# Substitutions in a minibinder against a Bacilli Aha1-like protein

A phenylalanine stands out on one strand of this site, with arginine, methionine and leucine side chains from the starting binder gathered around it. It belongs to the target, an Activator of Hsp90 ATPase homologue 1/2-like C-terminal domain-containing protein from Bacilli.

Target sequence: MTIEKKKNKIIFTRTFSAPINKVFDAYTKRELFEQWFHPQDASVTVYDFNATKGGNAFYAIQAPQMTSYTIAEYLQVDAPYYIEYLDYFATSKGEKDTSMPGMHITLNFEEVKGKTTVTSTSTFPTESAAQQAIDMGVETGMNSTLNQLEKLLNQK

Starting minibinder, 83 residues: MEEILRRILKLIGGDEKKLKKRLKKFVDVAKEIGPYGERMDVFFAVLDDALKEKDKEKVRETLEEMDKLIEKLEENHKEEKNQ

Structure prediction before any mutation:
């Protein structure tokens, strides 16, 4: 995995030895998403999942002593190449936390020679905010999660 | 983190050791619960803006919201345990 900061954006790039449709399905099919979309020492529980334009996902990330609820609002889903969504904290009843802005995330998928590269771009309000995320080690959490995806994709 | 800690102390004062512990706990929680730690980093963006504007009340409010988020995440876990 590589990480790059461009002004107020943080760009993660990771390549998987899998075809583009298999990688894209891991992000958009509930039964796959719920197997990998969590940091190494956590788990995920999916309550609702509709990864299409205008759809939402509602899920929990469960760490040893903490649970975070998430609402994702999908702005675009162009299979198998592109996903764009807003990511919010939520209550246990699926109510979006409006006290905070959503994080804006895009995913671009490209296959070359049977390998798929996923480019994840997170947009921050300011360049300083993006730099602070780098300094606080955002790469560690992302890498931990993408390692779970790699393990899933390598299963037969 | 030391730079933002210094800026907060310069603007609103307080106990350096206690503030450092609060900020460190917040960072550690962000790594533990989010596949994209960026959601918690939004608080630092709001905090940075408030510091640039020298808005003491907003700095204090944001620090309190960060503490409340940690408390909420811990309470969510306890509620699941009781289910």
């Amino acid at each position: 995995m590589t990480i790059e900061k461009k002004k107020n954006k943080i760009i993660f790039t990771r390549t998987f030895s899998a075809p583009i449709n298999k990688v894209f399905d891991a992000y958009t099919k509930r039964e796959l998403f719920e197997q990998w979309f969590h940091p190494q020492d956590a788990s995920v529980t999916v309550y609702d999942f509709n990864a299409t334009k205008g759809g939402n996902a509602f899920y929990a990330i469960q760490a040893p002593q903490m649970t975070s609820y998430t609402i994702a609002e999908y702005l675009q889903v162009d299979a198998p190449y592109y996903i764009e969504y807003l990511d919010y904290f939520a209550t246990s009843k699926g109510e979006k936390d409006t006290s905070m802005p959503g994080m804006h995330i895009t995913l671009n998928f490209e296959e070359v020679k049977g390998k798929t590269t996923v480019t994840s771009t997170s947009t921050f309000p300011t360049e300083s905010a993006a730099q602070q995320a780098i300094d606080m080690g955002v790469e560690t959490g992302m890498n931990s999660t993408l390692n779970q995806l790699e393990k899933l994709l390598n299963q037969k | 983190m030391e730079e933002i800690l210094r800026r907060i102390l310069k603007l609103i004062g307080g106990d350096e050791k206690k503030l450092k512990k609060r900020l460190k706990k917040f960072v550690d929680v962000a790594k533990e619960i989010g596949p994209y730690g960026e959601r918690m980093d939004v608080f630092f963006a709001v905090l940075d803006d408030a510091l640039k504007e020298k808005d003491k009340e907003k700095v204090r409010e944001t620090l309190e919201e960060m503490d409340k988020l940690i408390e909420k995440l811990e309470e969510n876990h306890k509620e699941e345990k009781n289910q």

All structures and outcomes here are computed, and none is confirmed by experiment. Each mutant is built on and compared with the incumbent, the best design so far, and only improvements are carried forward. Substituted residues are always the binder's.

## K31->L

K31, on helix 2, grazes target P39, M136 and G137. Relative to the incumbent, predicted binding with K31->L persists unchanged. Leucine brushes the same residues plus target V138, probably too lightly for its hydrophobicity to matter.

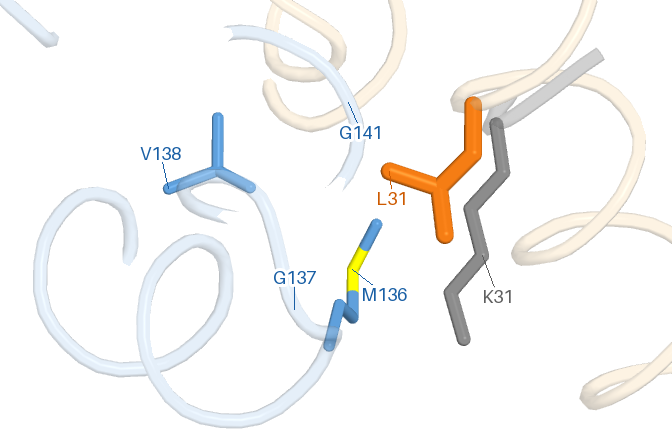
K31->L, with the old side chain gray, the new one orange, and target M136, G137, V138 and G141 blue. Throughout, dashed lines are the polar contacts of just the one model drawn; the text counts only contacts that most of the models share.

## L73->F and H77->E

On helix 4, L73 rests against target M66 and S68 and shares a backbone hydrogen bond with T67. H77 lies along target P64, Q65 and M66, hydrogen-bonding to the P64 backbone. For the binder carrying L73->F and H77->E, modelled association is disfavored relative to the incumbent. No reliable pose emerges, so the new contacts are unknown, and either substitution could be responsible.

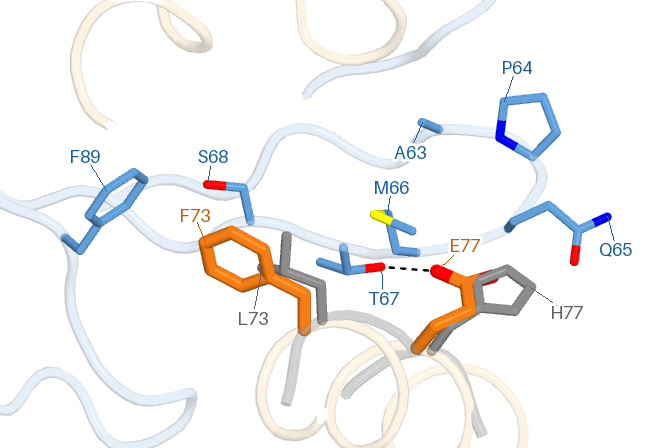
L73->F and H77->E beside target P64, Q65, M66, T67 and S68.

## K72->R

K72, on helix 4, forms a salt bridge with target D97. Predicted binding after K72->R: unchanged. Arginine keeps the bridge, suggesting that either positive side chain serves.

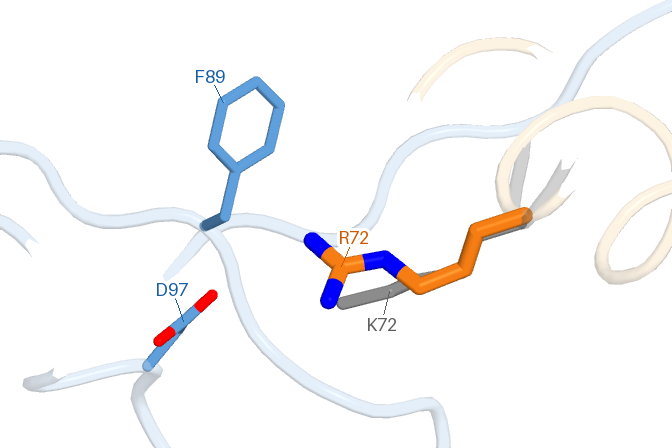
K72->R with target F89 and D97.

## E80->S

E80, late in helix 4, hydrogen-bonds to target Q62, T67 and Y69. In a word, the computed effect of E80->S is neutral. The shorter serine hardly reaches these residues, so the bonds probably add little, as is common where water competes for polar groups.

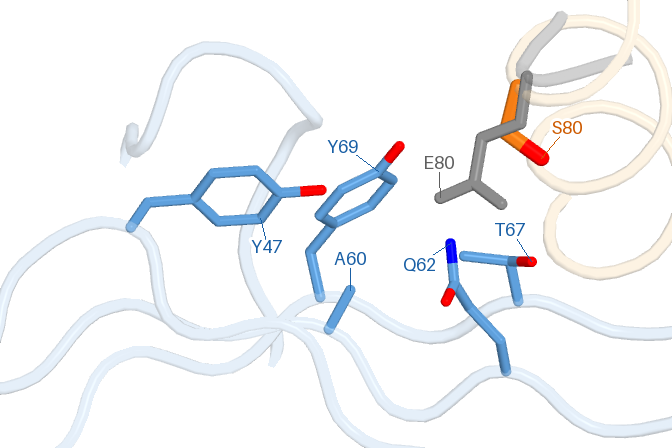
E80->S near target Q62, T67 and Y69.

## P35->N

P35 opens helix 3, against target F37, P39 and T145. P35->N: predicted binding holds steady versus the incumbent. Asparagine only skims target F37, M142 and T145, while binder Y36 trades target F37 and M142 for T70 and F89. The gains and losses may cancel.

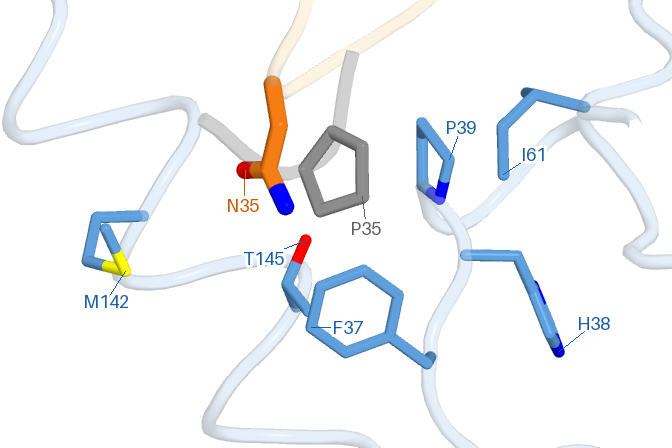
P35->N among target F37, P39, M142 and T145.

## E79->S

E79, on helix 4, makes no lasting contact with the target. Relative to the incumbent, computed binding with E79->S stays the same. Serine finds no steady partner either, which likely explains the indifference.

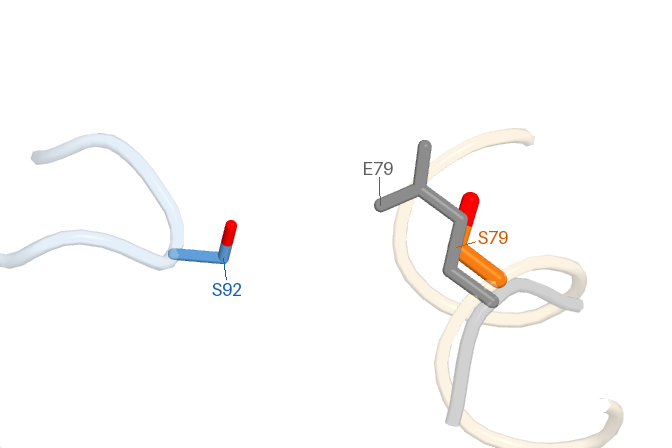
E79->S with target S92.

## R39->H

R39, on helix 3, forms a salt bridge with target D87, hydrogen-bonds to T70 and leans on F89. For the binder carrying R39->H, predicted association is on par with the incumbent. Histidine hydrogen-bonds to the target D87 backbone and nestles against D87, Y88, F89 and M103, apparently making up for the lost bridge.

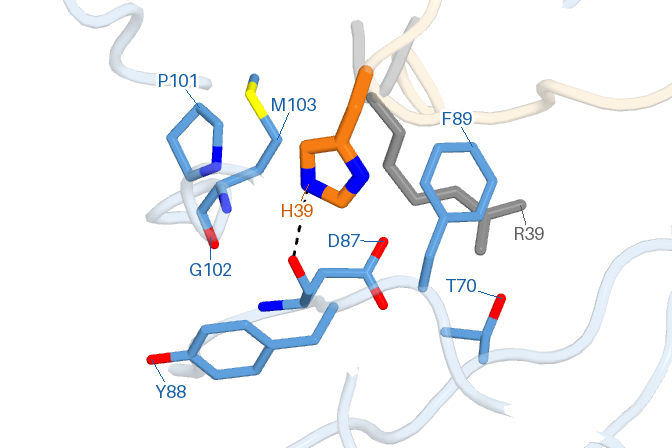
R39->H among target T70, D87, Y88, F89 and M103.

## D41->F

D41, on helix 3, sits against target A133 and M136. Predicted binding after D41->F: greatly improved, making this mutant the incumbent. Phenylalanine keeps both neighbors and adds target V138. Elsewhere, binder M1, K31 and P35 pick up target M136, T140 and M142, respectively. The likely reason for the gain is that a ring covers this nonpolar patch well, whereas a carboxylate must shed water there with little in return.

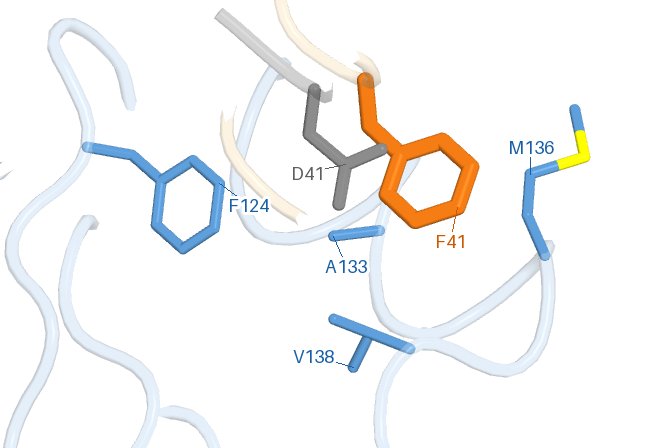
D41->F beside target F124, A133, M136 and V138.

## R39->L and I70->V

R39 now holds target D87 through a salt bridge and a bond to its backbone, and touches Y88, F89 and M103. I70, on helix 4, grazes target M66. In a word, the prediction for R39->L with I70->V is worse. Leucine retains only target M103, valine still grazes M66, and binder Y36 loses target F37, Y85 and I105. The lost polar contacts are a plausible cause, though this mutant cannot separate the substitutions.

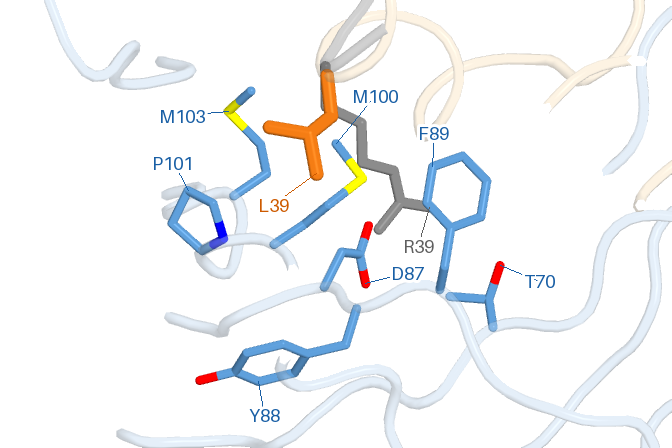
R39->L with target D87, Y88, F89 and M103.

## A45->G

A45, on helix 3, meets target S128 and A129. A45->G: modelled binding improves, and the mutant becomes the incumbent. Glycine makes only faint contact, but binder V42 gains target M100 and F124, and binder D48 hydrogen-bonds to target S128. Removing the methyl group may let the helix settle more snugly.

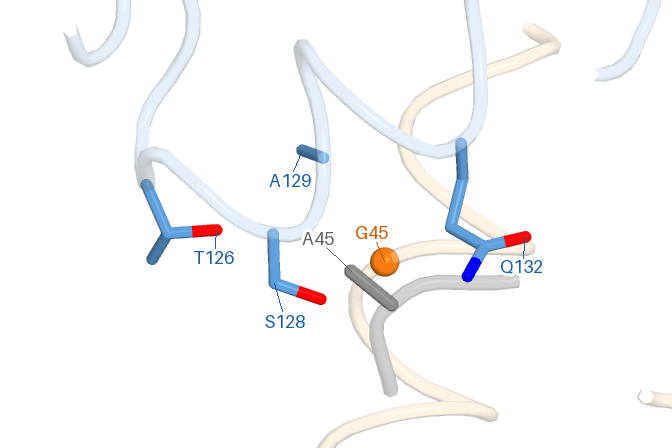
A45->G near target T126, S128, A129 and Q132.

## E32->R and E38->S

E32, on helix 2, brushes target P39, A42 and A63. E38, on helix 3, hydrogen-bonds to target S122 and touches F124 and V138. Relative to the incumbent, predicted binding with E32->R and E38->S is unchanged. Arginine remains peripheral, and serine keeps only target F124. Unless the substitutions offset each other, neither glutamate seems to contribute much.

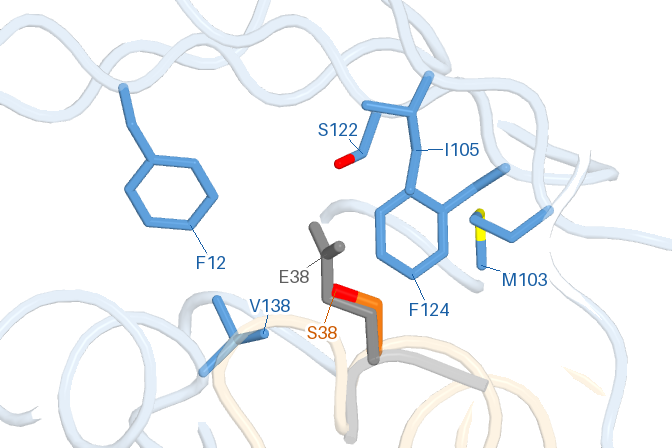
E38->S with target S122, F124 and V138.

## Y36->D and E38->K

Y36, on helix 3, lies against target F37, Y85, D87 and I105, hydrogen-bonding to Y85. E38 still contacts target S122, F124 and V138. For the binder carrying Y36->D and E38->K, computed association is favored over the incumbent, which it replaces.

Aspartate hydrogen-bonds to target Y59, S68 and T70, although it sits near the like-charged D87. Lysine keeps the bond to target S122 and stretches along F12, M103, V138 and M142. The new hydrogen bonds and lysine's hydrocarbon packing may together outweigh the repulsion, but neither substitution can be credited alone.

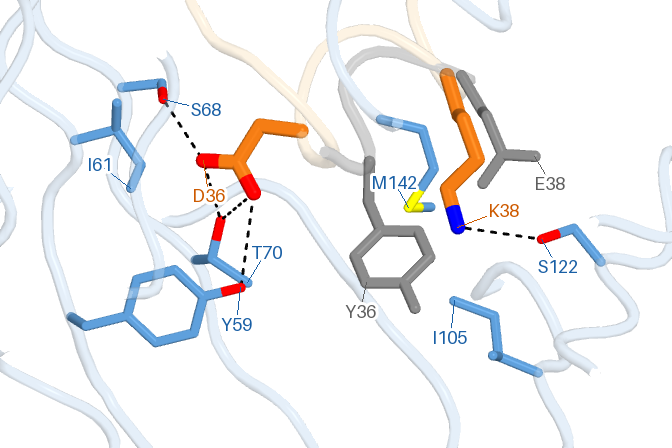
Y36->D and E38->K among target Y59, S68, T70, S122 and M142.

## G34->Q and N76->H

G34, in the loop before helix 3, skims target P39, G141 and T145. N76, on helix 4, touches target T67 and Y69 and hydrogen-bonds to the T67 backbone. Predicted binding after G34->Q and N76->H: reduced. Histidine keeps the packing without the bond, glutamine makes only glancing contacts, and binder I33 moves from target F89 to I61, A63 and M66. The cost could come from the missing bond, the loss of glycine's flexibility, or both.

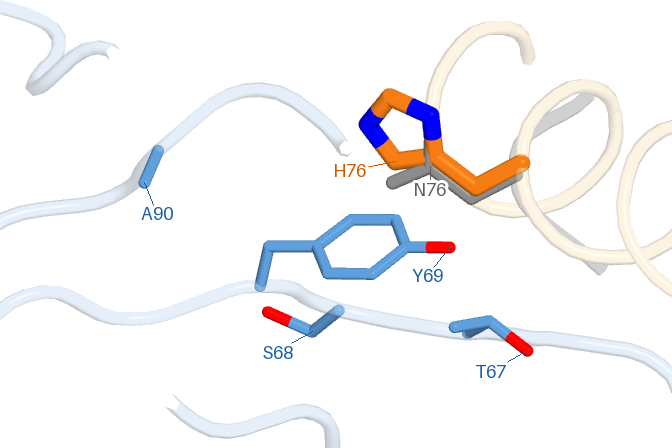
N76->H beside target T67, S68, Y69 and A90.

## F41->D

F41 covers target A133, M136 and V138, and F41->D restores the starting residue. In short, the modelled result is far worse. Aspartate holds only target A133, and binder K38 loses target M142. This supports the inference that the patch needs a hydrophobic partner, even with the later substitutions present.

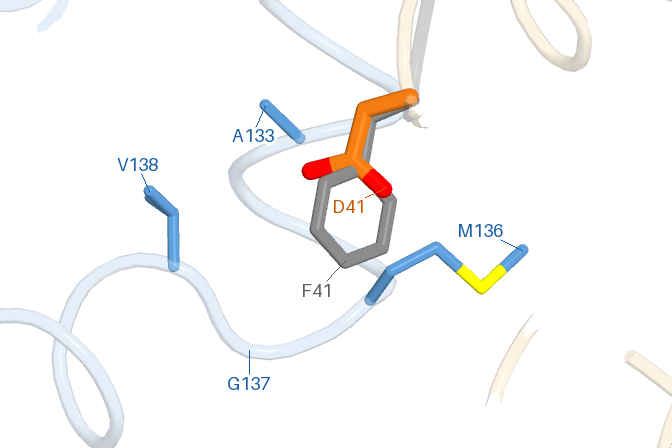
F41->D with target A133, M136, G137 and V138.

## K25->F and P35->Q

K25, on helix 2, just reaches target M66, while P35 rests on target F37 and T145. K25->F with P35->Q: expected binding holds steady versus the incumbent. Phenylalanine settles onto target M66, and glutamine adds M142 to proline's partners. The contacts do not explain why this extra packing brings no gain.

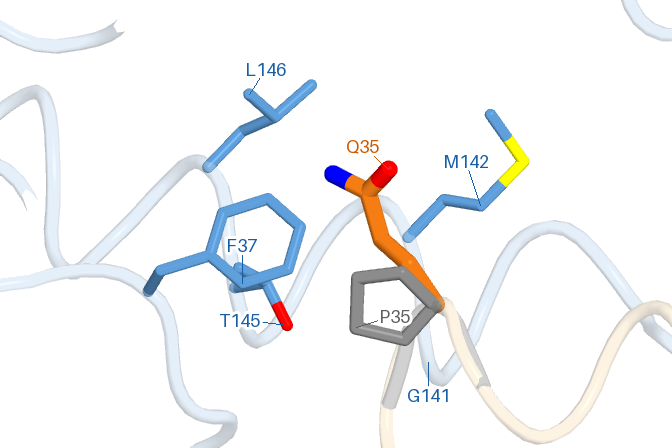
P35->Q near target F37, M142 and T145.

## R39->L

In the incumbent, R39 pairs with target D87, hydrogen-bonds to T70 and lies along Y88, F89 and M103. Relative to that design, predicted binding with R39->L alone deteriorates sharply. Leucine keeps only target F89, the binder shifts, and binder D36 loses its bonds to target S68 and T70. Since histidine is tolerated in the starting design, the likely requirement is hydrogen bonding together with packing, more than a salt bridge as such.

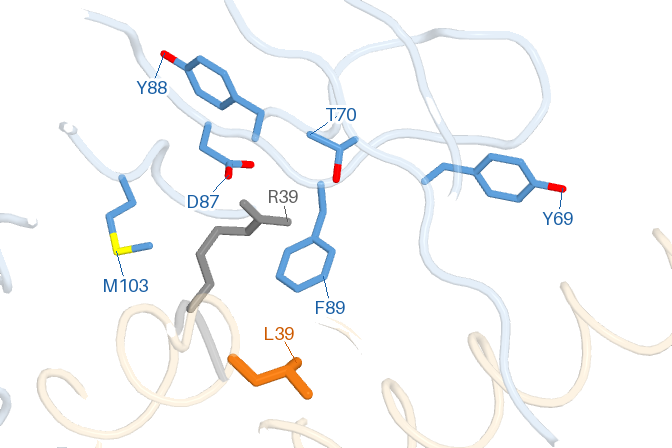
R39->L among target T70, D87, Y88, F89 and M103.

## The resulting design

The best design carries Y36->D, E38->K, D41->F and A45->G, all on helix 3. It is predicted to bind far better than the start, and its interface is modelled with confidence.

Final sequence: MEEILRRILKLIGGDEKKLKKRLKKFVDVAKEIGPDGKRMFVFFGVLDDALKEKDKEKVRETLEEMDKLIEKLEENHKEEKNQ

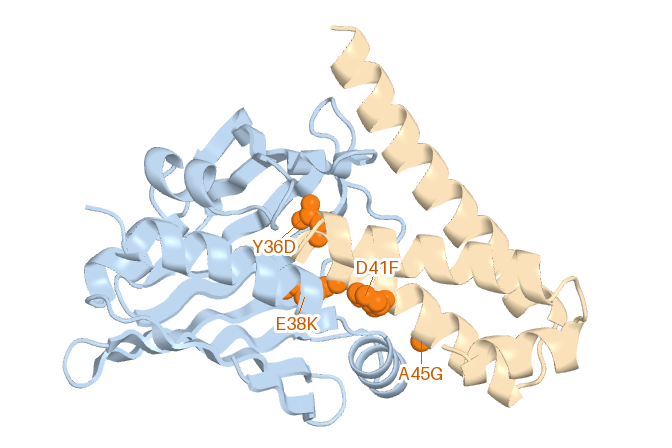
The final complex, with the target pale blue, the binder pale orange and side chains that differ from the start as orange spheres.

## What this target wants

The predictions favor a binder anchored by helix 3. The clearest preferences are a hydrophobic side chain such as phenylalanine at 41, against target A133, M136 and V138, and a hydrogen-bonding one such as arginine at 39, beside target D87. Glycine is preferred to alanine at 45. Aspartate at 36 and lysine at 38 are favored as a pair, one meeting target hydroxyl groups and the other crossing nonpolar surface to target S122.

Helix 4 follows the target from P64 to Y69. Here the predictions favor keeping binder L73 for packing and N76 and H77 for bonds to the target backbone, though the evidence comes only from double mutants. Binder positions 25, 31, 32, 35, 72, 79 and 80 accept the substitutions tried without predicted gain. Above all, the predictions argue against a carboxylate at 41 and a purely nonpolar side chain such as leucine at 39.